# A nanobody against the helix and loop surface of HicA

A glutamine near the end of a helix, able both to donate and to accept hydrogen bonds, is the landmark of this site on HicA from Agaricomycetes incertae sedis. A glycine-containing loop runs on from it, and a helical stretch bearing alanines and glutamates lies alongside. The binder is a 124-residue nanobody. All structures here are computed, and every effect on binding is inferred from those models, not measured.

Target sequence, possibly one domain of the protein: MKWEVFVKAMQGMGFTYDPSTAGSSVKFDPPDKKDSSITFHKPHPDPTLQGTMLLEFRRRLQRQYGWTTEHFAKFEAEAHAVEEEVD

Starting nanobody: QVQLQESGGGLVQPGGSLRLSCAASGRIFRAIIMGWFRQAPGKGREFVASITRLGAYTDYTDSVKGRFTISRDNAKNTMYLQMNNLKPEDTATYYCARNGNGNNRRDPSAYDHWGQGTQVTVSS

Folding the sequences together gives this model.
């Protein structure tokens, strides 16, 4: 999964981020103001998220926000829709 | 030509219901965020509701929660606002808009395309 696709899928789940932030550390703000932000590193030099990195990102989202199988299914649908729009 | 077009406004009694529609071109409609705003005379545009591209997240201003429902039909490039239990304070011109940025979903300045508006009047 390309980093750009991951970011847009996160936005599709209601997360926001500051696009002016420098560097590879990207802080995402969750839709519920009571929840803490989460930071993911953009892969470099290839902006492709490998399978092991995606698994770790899933584990962090599950631990921090309690994402269920339903949340992840919606996230994957958002990612798929983003990839189809690029095409 | 018009890129966003609202319809479904009208005059309704308090407690009544209306369904607004927003028709858009496919490229305009596939934005990360689509939203509804309203404007009463002499006031600025107020955030009402927003929805993400596939509807995974919806957001509402507090005064409409439980009464208004935002939805979308991506096959028809149309967004809807179902308004139930309408009150006189809901009287305004309602605008649909798109936010291609995906951030600041409640801020009208983050929206780059706007419809012409449809009038909703709630009066006994």
């Amino acid at each position: 999964m390309k980093w750009e696709v991951f970011v847009k899928a996160m936005q599709g789940m209601g997360f926001t981020y500051d696009p002016s932030t420098a560097g590879s550390s990207v802080k995402f703000d969750p839709p519920d103001k009571k929840d803490s932000s989460i930071t993911f590193h953009k892969p470099h030099p290839d902006p492709t998220l490998q399978g092991t990195m995606l698994l770790e990102f899933r584990r962090r989202l599950q631990r921090q926000y309690g994402w269920t199988t339903e949340h992840f299914a919606k996230f994957e649908a958002e990612a798929h829709a983003v990839e189809e729009e690029v095409d | 030509q018009v890129q966003l077009q609202e319809s479904g406004g009208g005059l309704v009694q308090p407690g009544g219901s209306l369904r607004l529609s927003c028709a858009a071109s496919g490229r305009i409609f596939r934005a990360i965020i689509m939203g509804w705003f309203r404007q009463a005379p002499g006031k600025g545009r107020e955030f009402v509701a927003s929805i993400t591209r596939l509807g995974a997240y919806t957001d509402y201003t507090d005064s409409v929660k439980g009464r208004f429902t935002i939805s979308r039909d991506n096959a028809k490039n149309t967004m809807y606002l179902q308004m139930n239990n309408l009150k006189p304070e809901d009287t305004a011109t309602y605008y649909c808009a798109r936010n291609g940025n995906g951030n600041n979903r409640r801020d009208p300045s983050a929206y780059d395309h706007w419809g012409q508006g449809t009038q909703v009047t709630v009066s006994s």

Numbering runs sequentially along each chain, not by an antibody scheme. The glutamine is target Gln11. The nanobody approaches with Arg30 and Ile32 in CDR1, positions 52 to 57 in CDR2, and positions 101 to 105 in CDR3. Each variant is built on the best design so far, the current lead, and compared with it.

## CDR2 and CDR3 along the glycine turn

The first swap is p.Tyr57Arg in CDR2, where the tyrosine rests against target Gly14 and Pro31. Predicted affinity decreases, and the complex cannot be modelled with confidence. Glycine and proline offer a surface for a flat ring, which a flexible, charged chain probably covers less well.

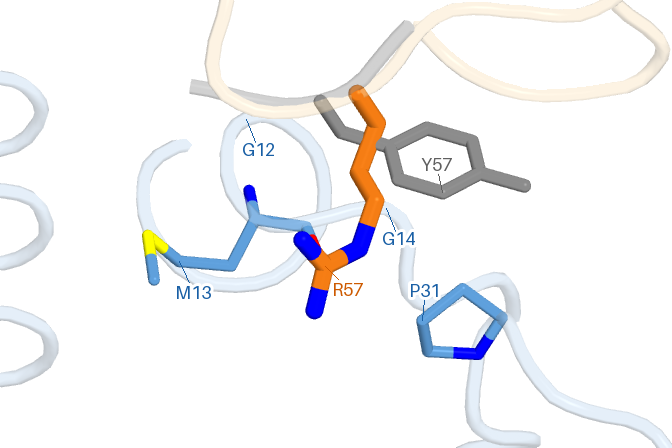
The p.Tyr57Arg swap near target Gly14 and Pro31, with the old side chain gray, the new one orange and target residues blue. Each close-up shows one of several predicted models, with close polar atoms joined by dashes; the text goes by what most predictions agree on, which may be fewer bonds.

In CDR3, Asn101 hydrogen-bonds through its backbone to target Gln11, and p.Asn101Gln lengthens its side chain by one carbon. Predicted affinity is essentially unchanged, so the starting design stays. Gln101 makes the same bond, as is reasonable for a main-chain contact.

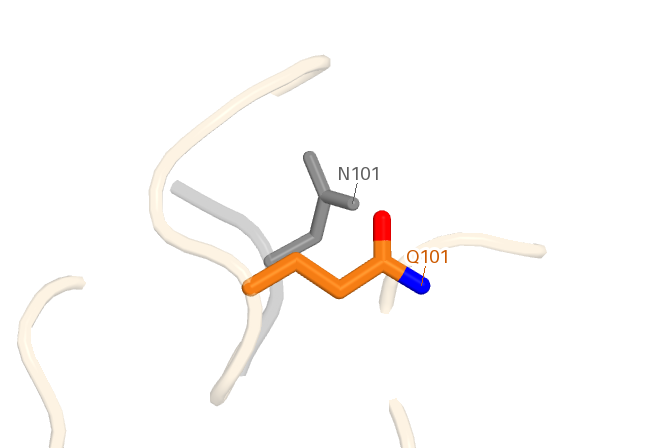
The p.Asn101Gln swap, with no target residue close enough to be drawn.

Next come p.Thr52Leu, p.Ala56Lys and p.Arg105Leu together. Thr52 sits against target Gly12 and hydrogen-bonds to its backbone; Ala56 grazes target Gly12, Met13, Lys74 and Glu78; Arg105 bonds to the backbone of target Gly14. The combination is predicted to destabilize the complex and gives no reliable placement. Crowding in CDR2 and loss of the arginine's bond are both plausible, but cannot be separated.

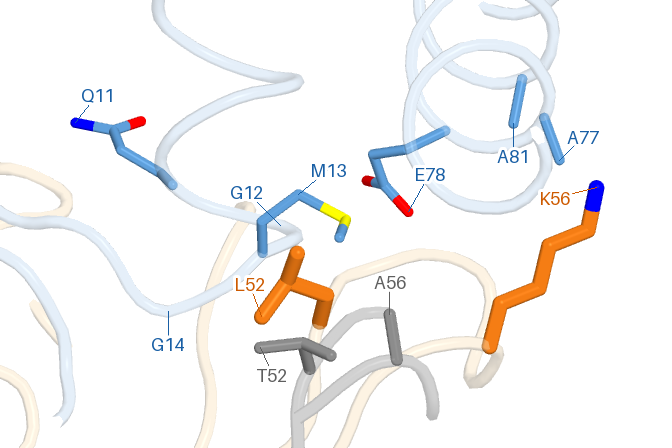
The p.Thr52Leu and p.Ala56Lys swaps among target Gly12, Met13, Gly14 and Glu78.

Serines enter with p.Thr52Ser, p.Asn101Ser and p.Asn103Ser. Besides the Thr52 and Asn101 contacts just described, this involves Asn103, which lies on target Thr16 and bonds to the backbone of target Tyr17. Predicted affinity decreases, with the binding geometry left uncertain. Serine can still hydrogen-bond, but may be too short at one or more of these positions.

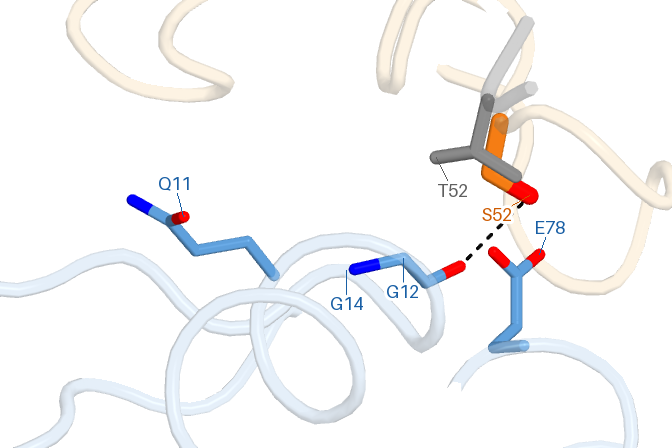
The p.Thr52Ser swap near target Gln11, Gly12 and Gly14.

## The flanks: Glu85 and Pro31

Arg30 in CDR1 leans on target Glu85, and p.Arg30Tyr replaces it with an aromatic ring. This is predicted to destabilize the complex, and no dependable model emerges. A bulky, rigid group may be hard to accommodate beside the glutamate.

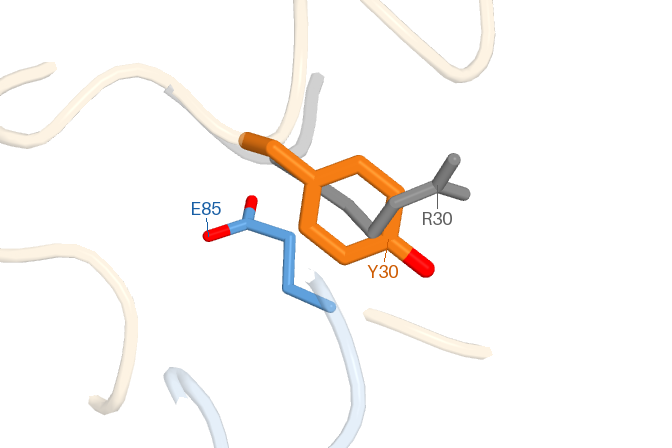
The p.Arg30Tyr swap beside target Glu85.

With p.Tyr57Lys, the ring over target Gly14 and Pro31 gives way to another cation. Predicted affinity decreases and the nanobody's position is unresolved. Taken with the arginine result, this suggests the patch prefers an aromatic face to a long, positive chain.

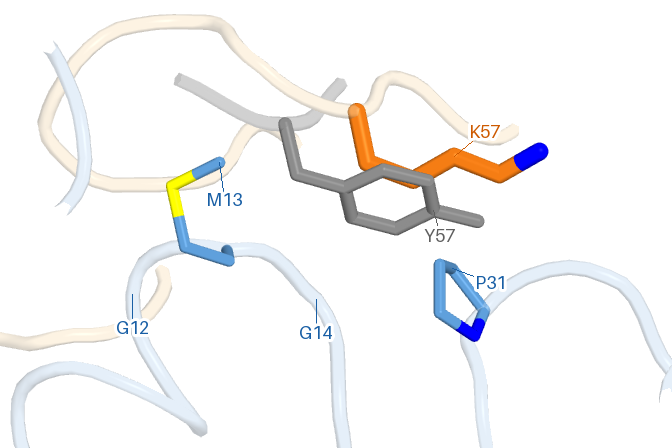
The p.Tyr57Lys swap near target Gly14 and Pro31.

The swap p.Arg30Asn puts a small, neutral amide where arginine meets target Glu85. The complex is predicted to be about as stable as before, and the swap is not kept. Asn30 only brushes Glu85, while nanobody Arg53 gains a salt bridge to target Glu78 and Ala56 settles against target Met13. Either the Arg30 contact matters little or these gains offset its loss.

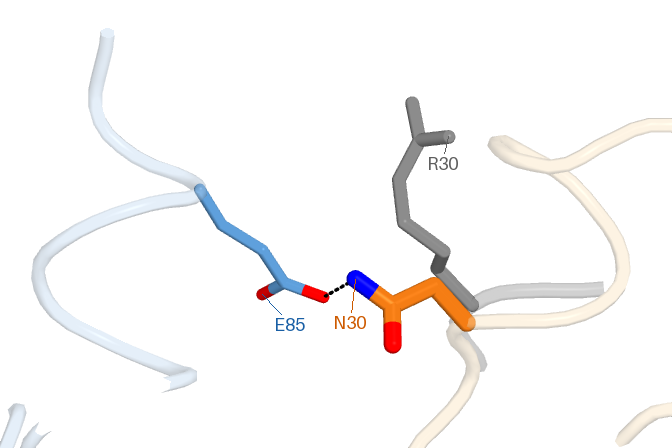
The p.Arg30Asn swap beside target Glu85.

## CDR2 against the helix, and the neighboring loops

One variant combines p.Thr52Val, p.Leu54Phe and p.Tyr57Trp. Thr52 bonds to target Gly12 and Tyr57 covers target Gly14 and Pro31; Leu54 contacts target Ala77 and Glu78, with a backbone hydrogen bond to the latter. Predicted affinity increases, and this becomes the current lead with all three swaps.

Val52 still touches Gly12, without the hydrogen bond. Phe54 also gives up its bond but spreads across target Lys74, Ala77, Glu78 and Ala81, and Trp57 extends its reach to target Asp32. Nanobody Ile32 and Arg53 now press on Glu78, the arginine forming a salt bridge. Broader packing seems to outweigh the lost bonds, though this variant cannot apportion the credit.

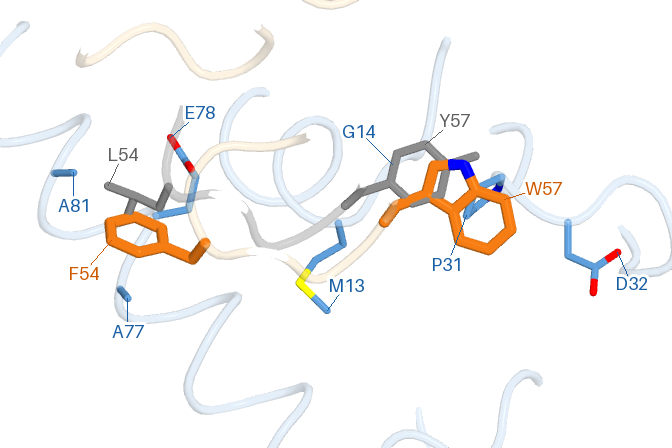
The p.Leu54Phe and p.Tyr57Trp swaps with target Gly14, Pro31, Asp32, Ala77, Glu78 and Ala81.

In the current lead, Asn103 bonds to target Gln11 as well as the Tyr17 backbone, and lies on Thr16. The swap p.Asn103Asp keeps its shape but adds a negative charge. Predicted affinity decreases sharply, with no trustworthy arrangement of the chains. Aspartate lacks the amide's hydrogen-bond donor, which probably matters here.

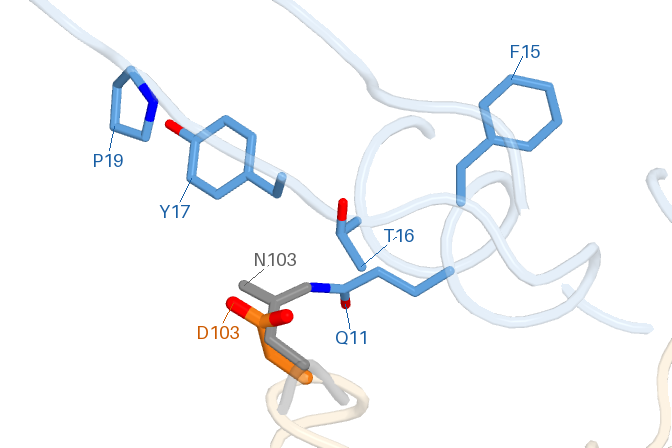
The p.Asn103Asp swap near target Gln11, Thr16 and Tyr17.

The next variant carries p.Arg30Leu, p.Ile32Val and p.Gly102Ala. Arg30 now only skims target Glu85, Ile32 contacts target Lys8, Gln11 and Glu78, and the Gly102 backbone bonds to Gln11. The set is predicted to destabilize the complex greatly, and the model is unreliable. Shortening Ile32 could loosen the packing between the helices, but the other swaps may equally be responsible.

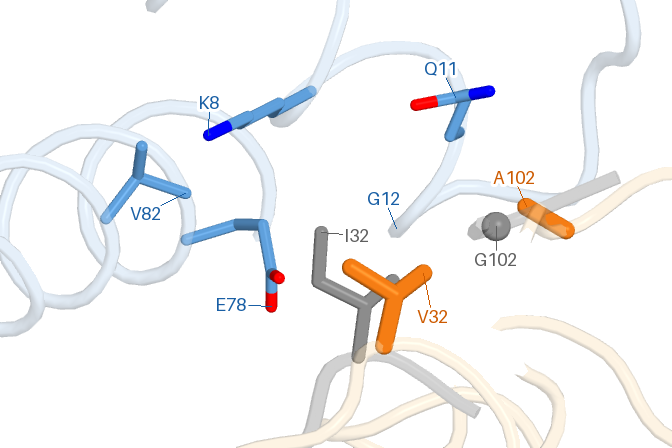
The p.Ile32Val and p.Gly102Ala swaps near target Lys8, Gln11 and Glu78.

With p.Phe54Trp, p.Ala56Val and p.Arg105Tyr, the swaps involve the ring spanning target Lys74 to Ala81, the methyl against target Met13 and Lys74, and the bond to target Gly14. A large decrease in predicted affinity follows, without a credible docking. The CDR2 groups may be too bulky, or tyrosine may fail to replace the arginine's bond.

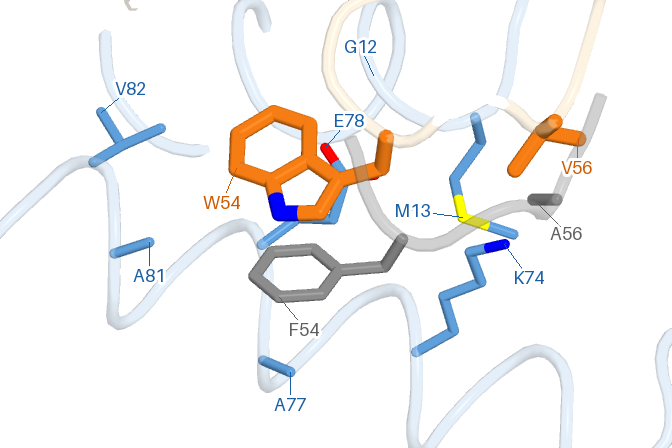
The p.Phe54Trp and p.Ala56Val swaps against target Met13, Lys74, Ala77, Glu78 and Ala81.

Another variant joins p.Trp57Tyr to p.Gly102Pro and p.Asn103Pro. Trp57 covers target Gly14, Pro31 and Asp32, while Gly102 and Asn103 both bond to target Gln11, and Asn103 also meets Thr16 and Tyr17. The complex is predicted to be far less stable, and its geometry is uncertain. Since the starting design accommodates Tyr57, suspicion falls on the prolines, which constrain the loop and lack a backbone NH.

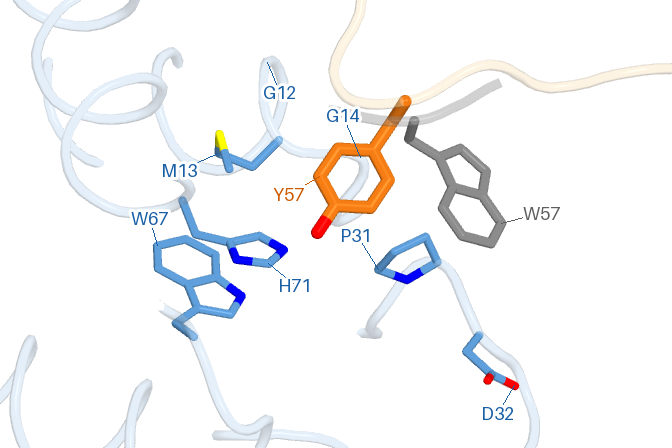
The p.Trp57Tyr swap near target Gly14, Pro31 and Asp32.

## Gln11 and the alanine patch

On its own, p.Gly102Asn adds a side chain where only the backbone bonds to target Gln11. Predicted affinity increases substantially, making this the current lead. Asn102 keeps the backbone bond and also packs against Gln11. Meanwhile, nanobody Ile32 loses its contact with Gln11, Asn101 its bond to that residue, and Trp57 its contact with target Gly14. A closer fit around the glutamine may explain the gain, perhaps helped by asparagine's tolerance for glycine-like backbone angles, although the contacts alone do not account for its size.

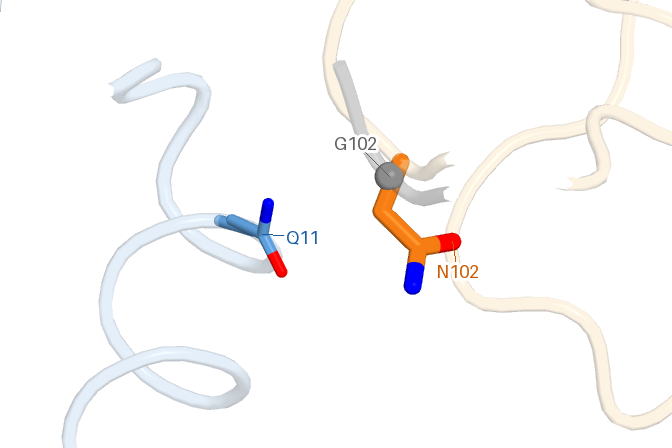
The p.Gly102Asn swap beside target Gln11.

Phe54 now lies over target Ala77, Glu78 and Ala81, and p.Phe54Tyr adds a hydroxyl to it. The swap is predicted to destabilize the complex. Tyr54 retains those contacts and also reaches target Lys74, so lost packing is not the explanation. The hydroxyl may be poorly satisfied on this largely nonpolar patch.

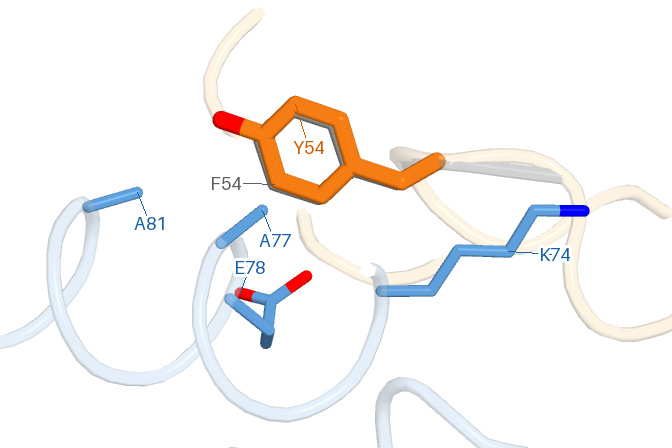
The p.Phe54Tyr swap over target Lys74, Ala77, Glu78 and Ala81.

The trio p.Arg30His, p.Phe54Ile and p.Ala56Asp alters the contacts with target Glu85, with the alanine patch, and with target Met13 and Lys74, respectively. Predicted affinity decreases steeply, and no convincing complex is obtained. Losing the ring or placing a carboxylate against methionine could each be costly, and the histidine's part is unknown.

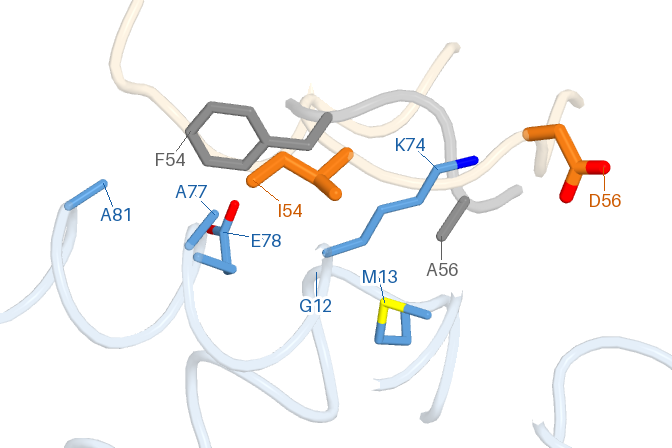
The p.Phe54Ile and p.Ala56Asp swaps near target Met13, Lys74, Ala77, Glu78 and Ala81.

The single swap p.Phe54Leu restores the starting residue in place of the ring on target Ala77, Glu78 and Ala81. It is predicted to destabilize the complex severely. Leu54 touches Ala77 and Glu78 but misses Ala81, and nanobody Ile32 and Arg53 no longer pack against Glu78. This isolates a contribution from Phe54 in the current lead: the ring appears both to cover the helix and to help seat its neighbors.

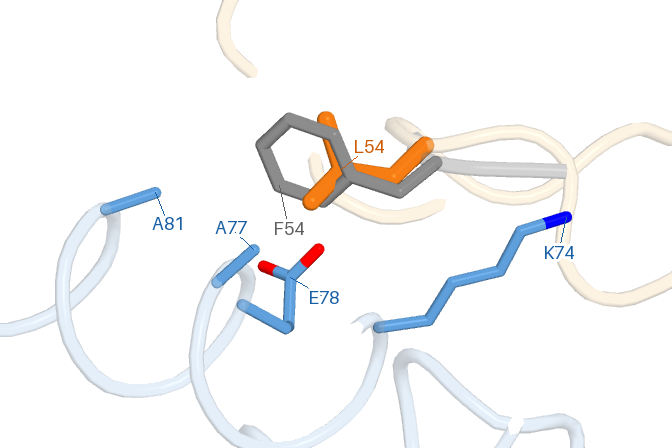
The p.Phe54Leu swap over target Lys74, Ala77, Glu78 and Ala81.

## The loop from Gly14 to Pro19, and the CDR2 turn

CDR3 receives p.Asn101Phe, p.Asn103His and p.Arg105Lys together. Asn101 is only in light contact with target Gln11, Asn103 engages target Gln11, Thr16 and Tyr17, and Arg105 bonds to the target Gly14 backbone. Predicted affinity decreases markedly, and the placement is doubtful. Histidine and lysine can donate hydrogen bonds but perhaps not with the needed geometry, and the phenylalanine could disturb the loop.

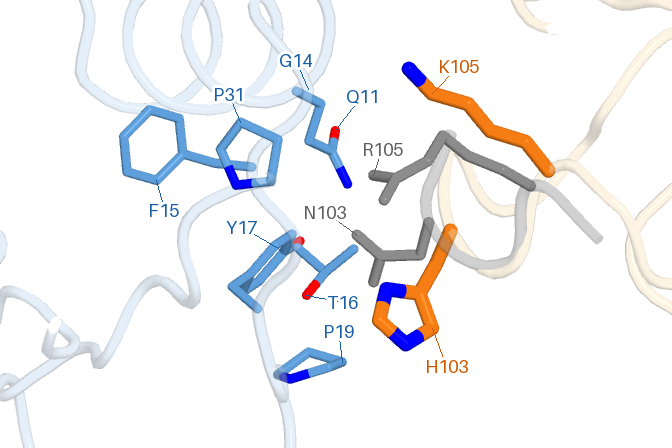
The p.Asn103His and p.Arg105Lys swaps near target Gln11, Gly14, Thr16 and Tyr17.

Gly55 in CDR2 scarcely meets target Lys74, and p.Gly55Ile gives it a branched side chain. The predicted result is a strongly destabilized complex with no well-defined orientation. So slight a contact does not explain this; more likely, the loop needs a backbone conformation that glycine adopts easily and isoleucine resists.

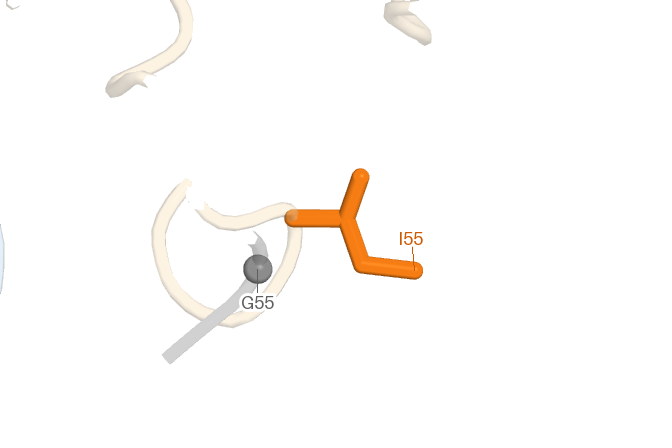
The p.Gly55Ile swap, with no target residue close enough to be drawn.

The swap p.Asn103Leu substitutes a hydrocarbon of similar size for the amide that bonds to target Gln11 and Tyr17 and lies on Thr16. Predicted affinity decreases by a wide margin. Leu103 rests against target Tyr17 and Pro19, but the hydrogen bonds and the Thr16 contact are gone. Together with the aspartate result, this points to a need for the neutral amide, with size alone being insufficient.

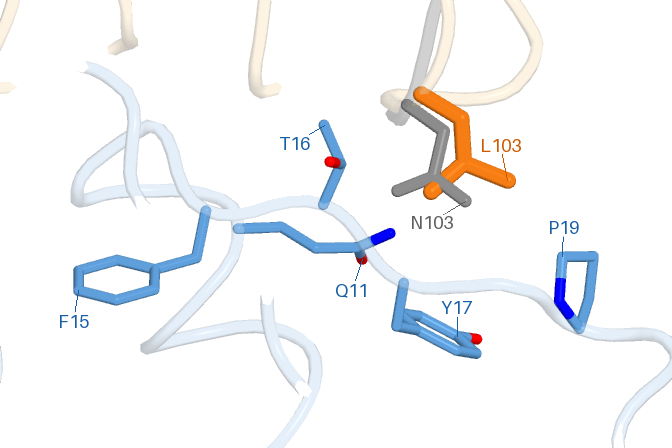
The p.Asn103Leu swap near target Gln11, Thr16, Tyr17 and Pro19.

## What this surface asks of a binder

The best design overall carries p.Thr52Val, p.Leu54Phe, p.Tyr57Trp and p.Gly102Asn. Its predicted affinity is much higher than that of the starting nanobody, though the modelled interface is only moderately confident.

Final nanobody: QVQLQESGGGLVQPGGSLRLSCAASGRIFRAIIMGWFRQAPGKGREFVASIVRFGAWTDYTDSVKGRFTISRDNAKNTMYLQMNNLKPEDTATYYCARNGNNNNRRDPSAYDHWGQGTQVTVSS

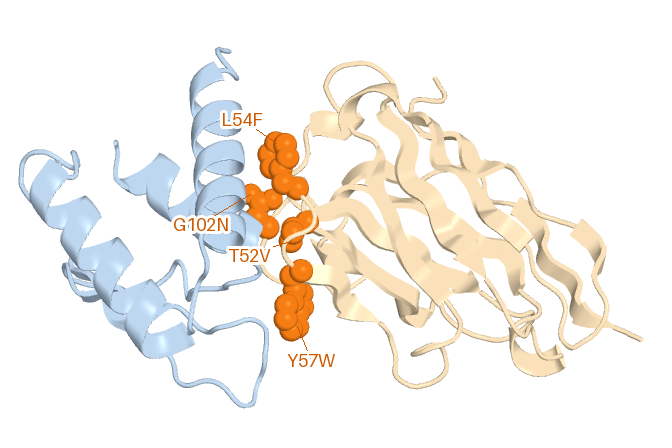
The whole final complex, with the target pale blue, the nanobody pale orange and side chains that differ from the start as orange spheres.

The predictions favor a packed CDR2 beside a hydrogen-bonding CDR3. The clearest preferences are for phenylalanine at nanobody position 54, across target Ala77, Glu78 and Ala81; asparagine at 102, against target Gln11; and asparagine at 103, linking Gln11 to the Tyr17 backbone. They also favor an aromatic ring at 57 over target Pro31, and glycine at 55.

The supporting positions are less certain, because they change only in combinations or not at all. The best model has compact Val52 and Ala56 against target Gly12 and Met13, Ile32 between target Lys8 and Glu78, Arg53 salt-bridged to target Glu78 and Glu85, and Arg105 bonded to the target Gly14 backbone. In the starting design, asparagine at 30 and glutamine at 101 are tolerated without predicted gain.

The predictions argue against a cation at 57, tyrosine at 30, leucine or tyrosine in place of Phe54, a branched residue at 55, and an acidic or purely hydrophobic replacement for Asn103.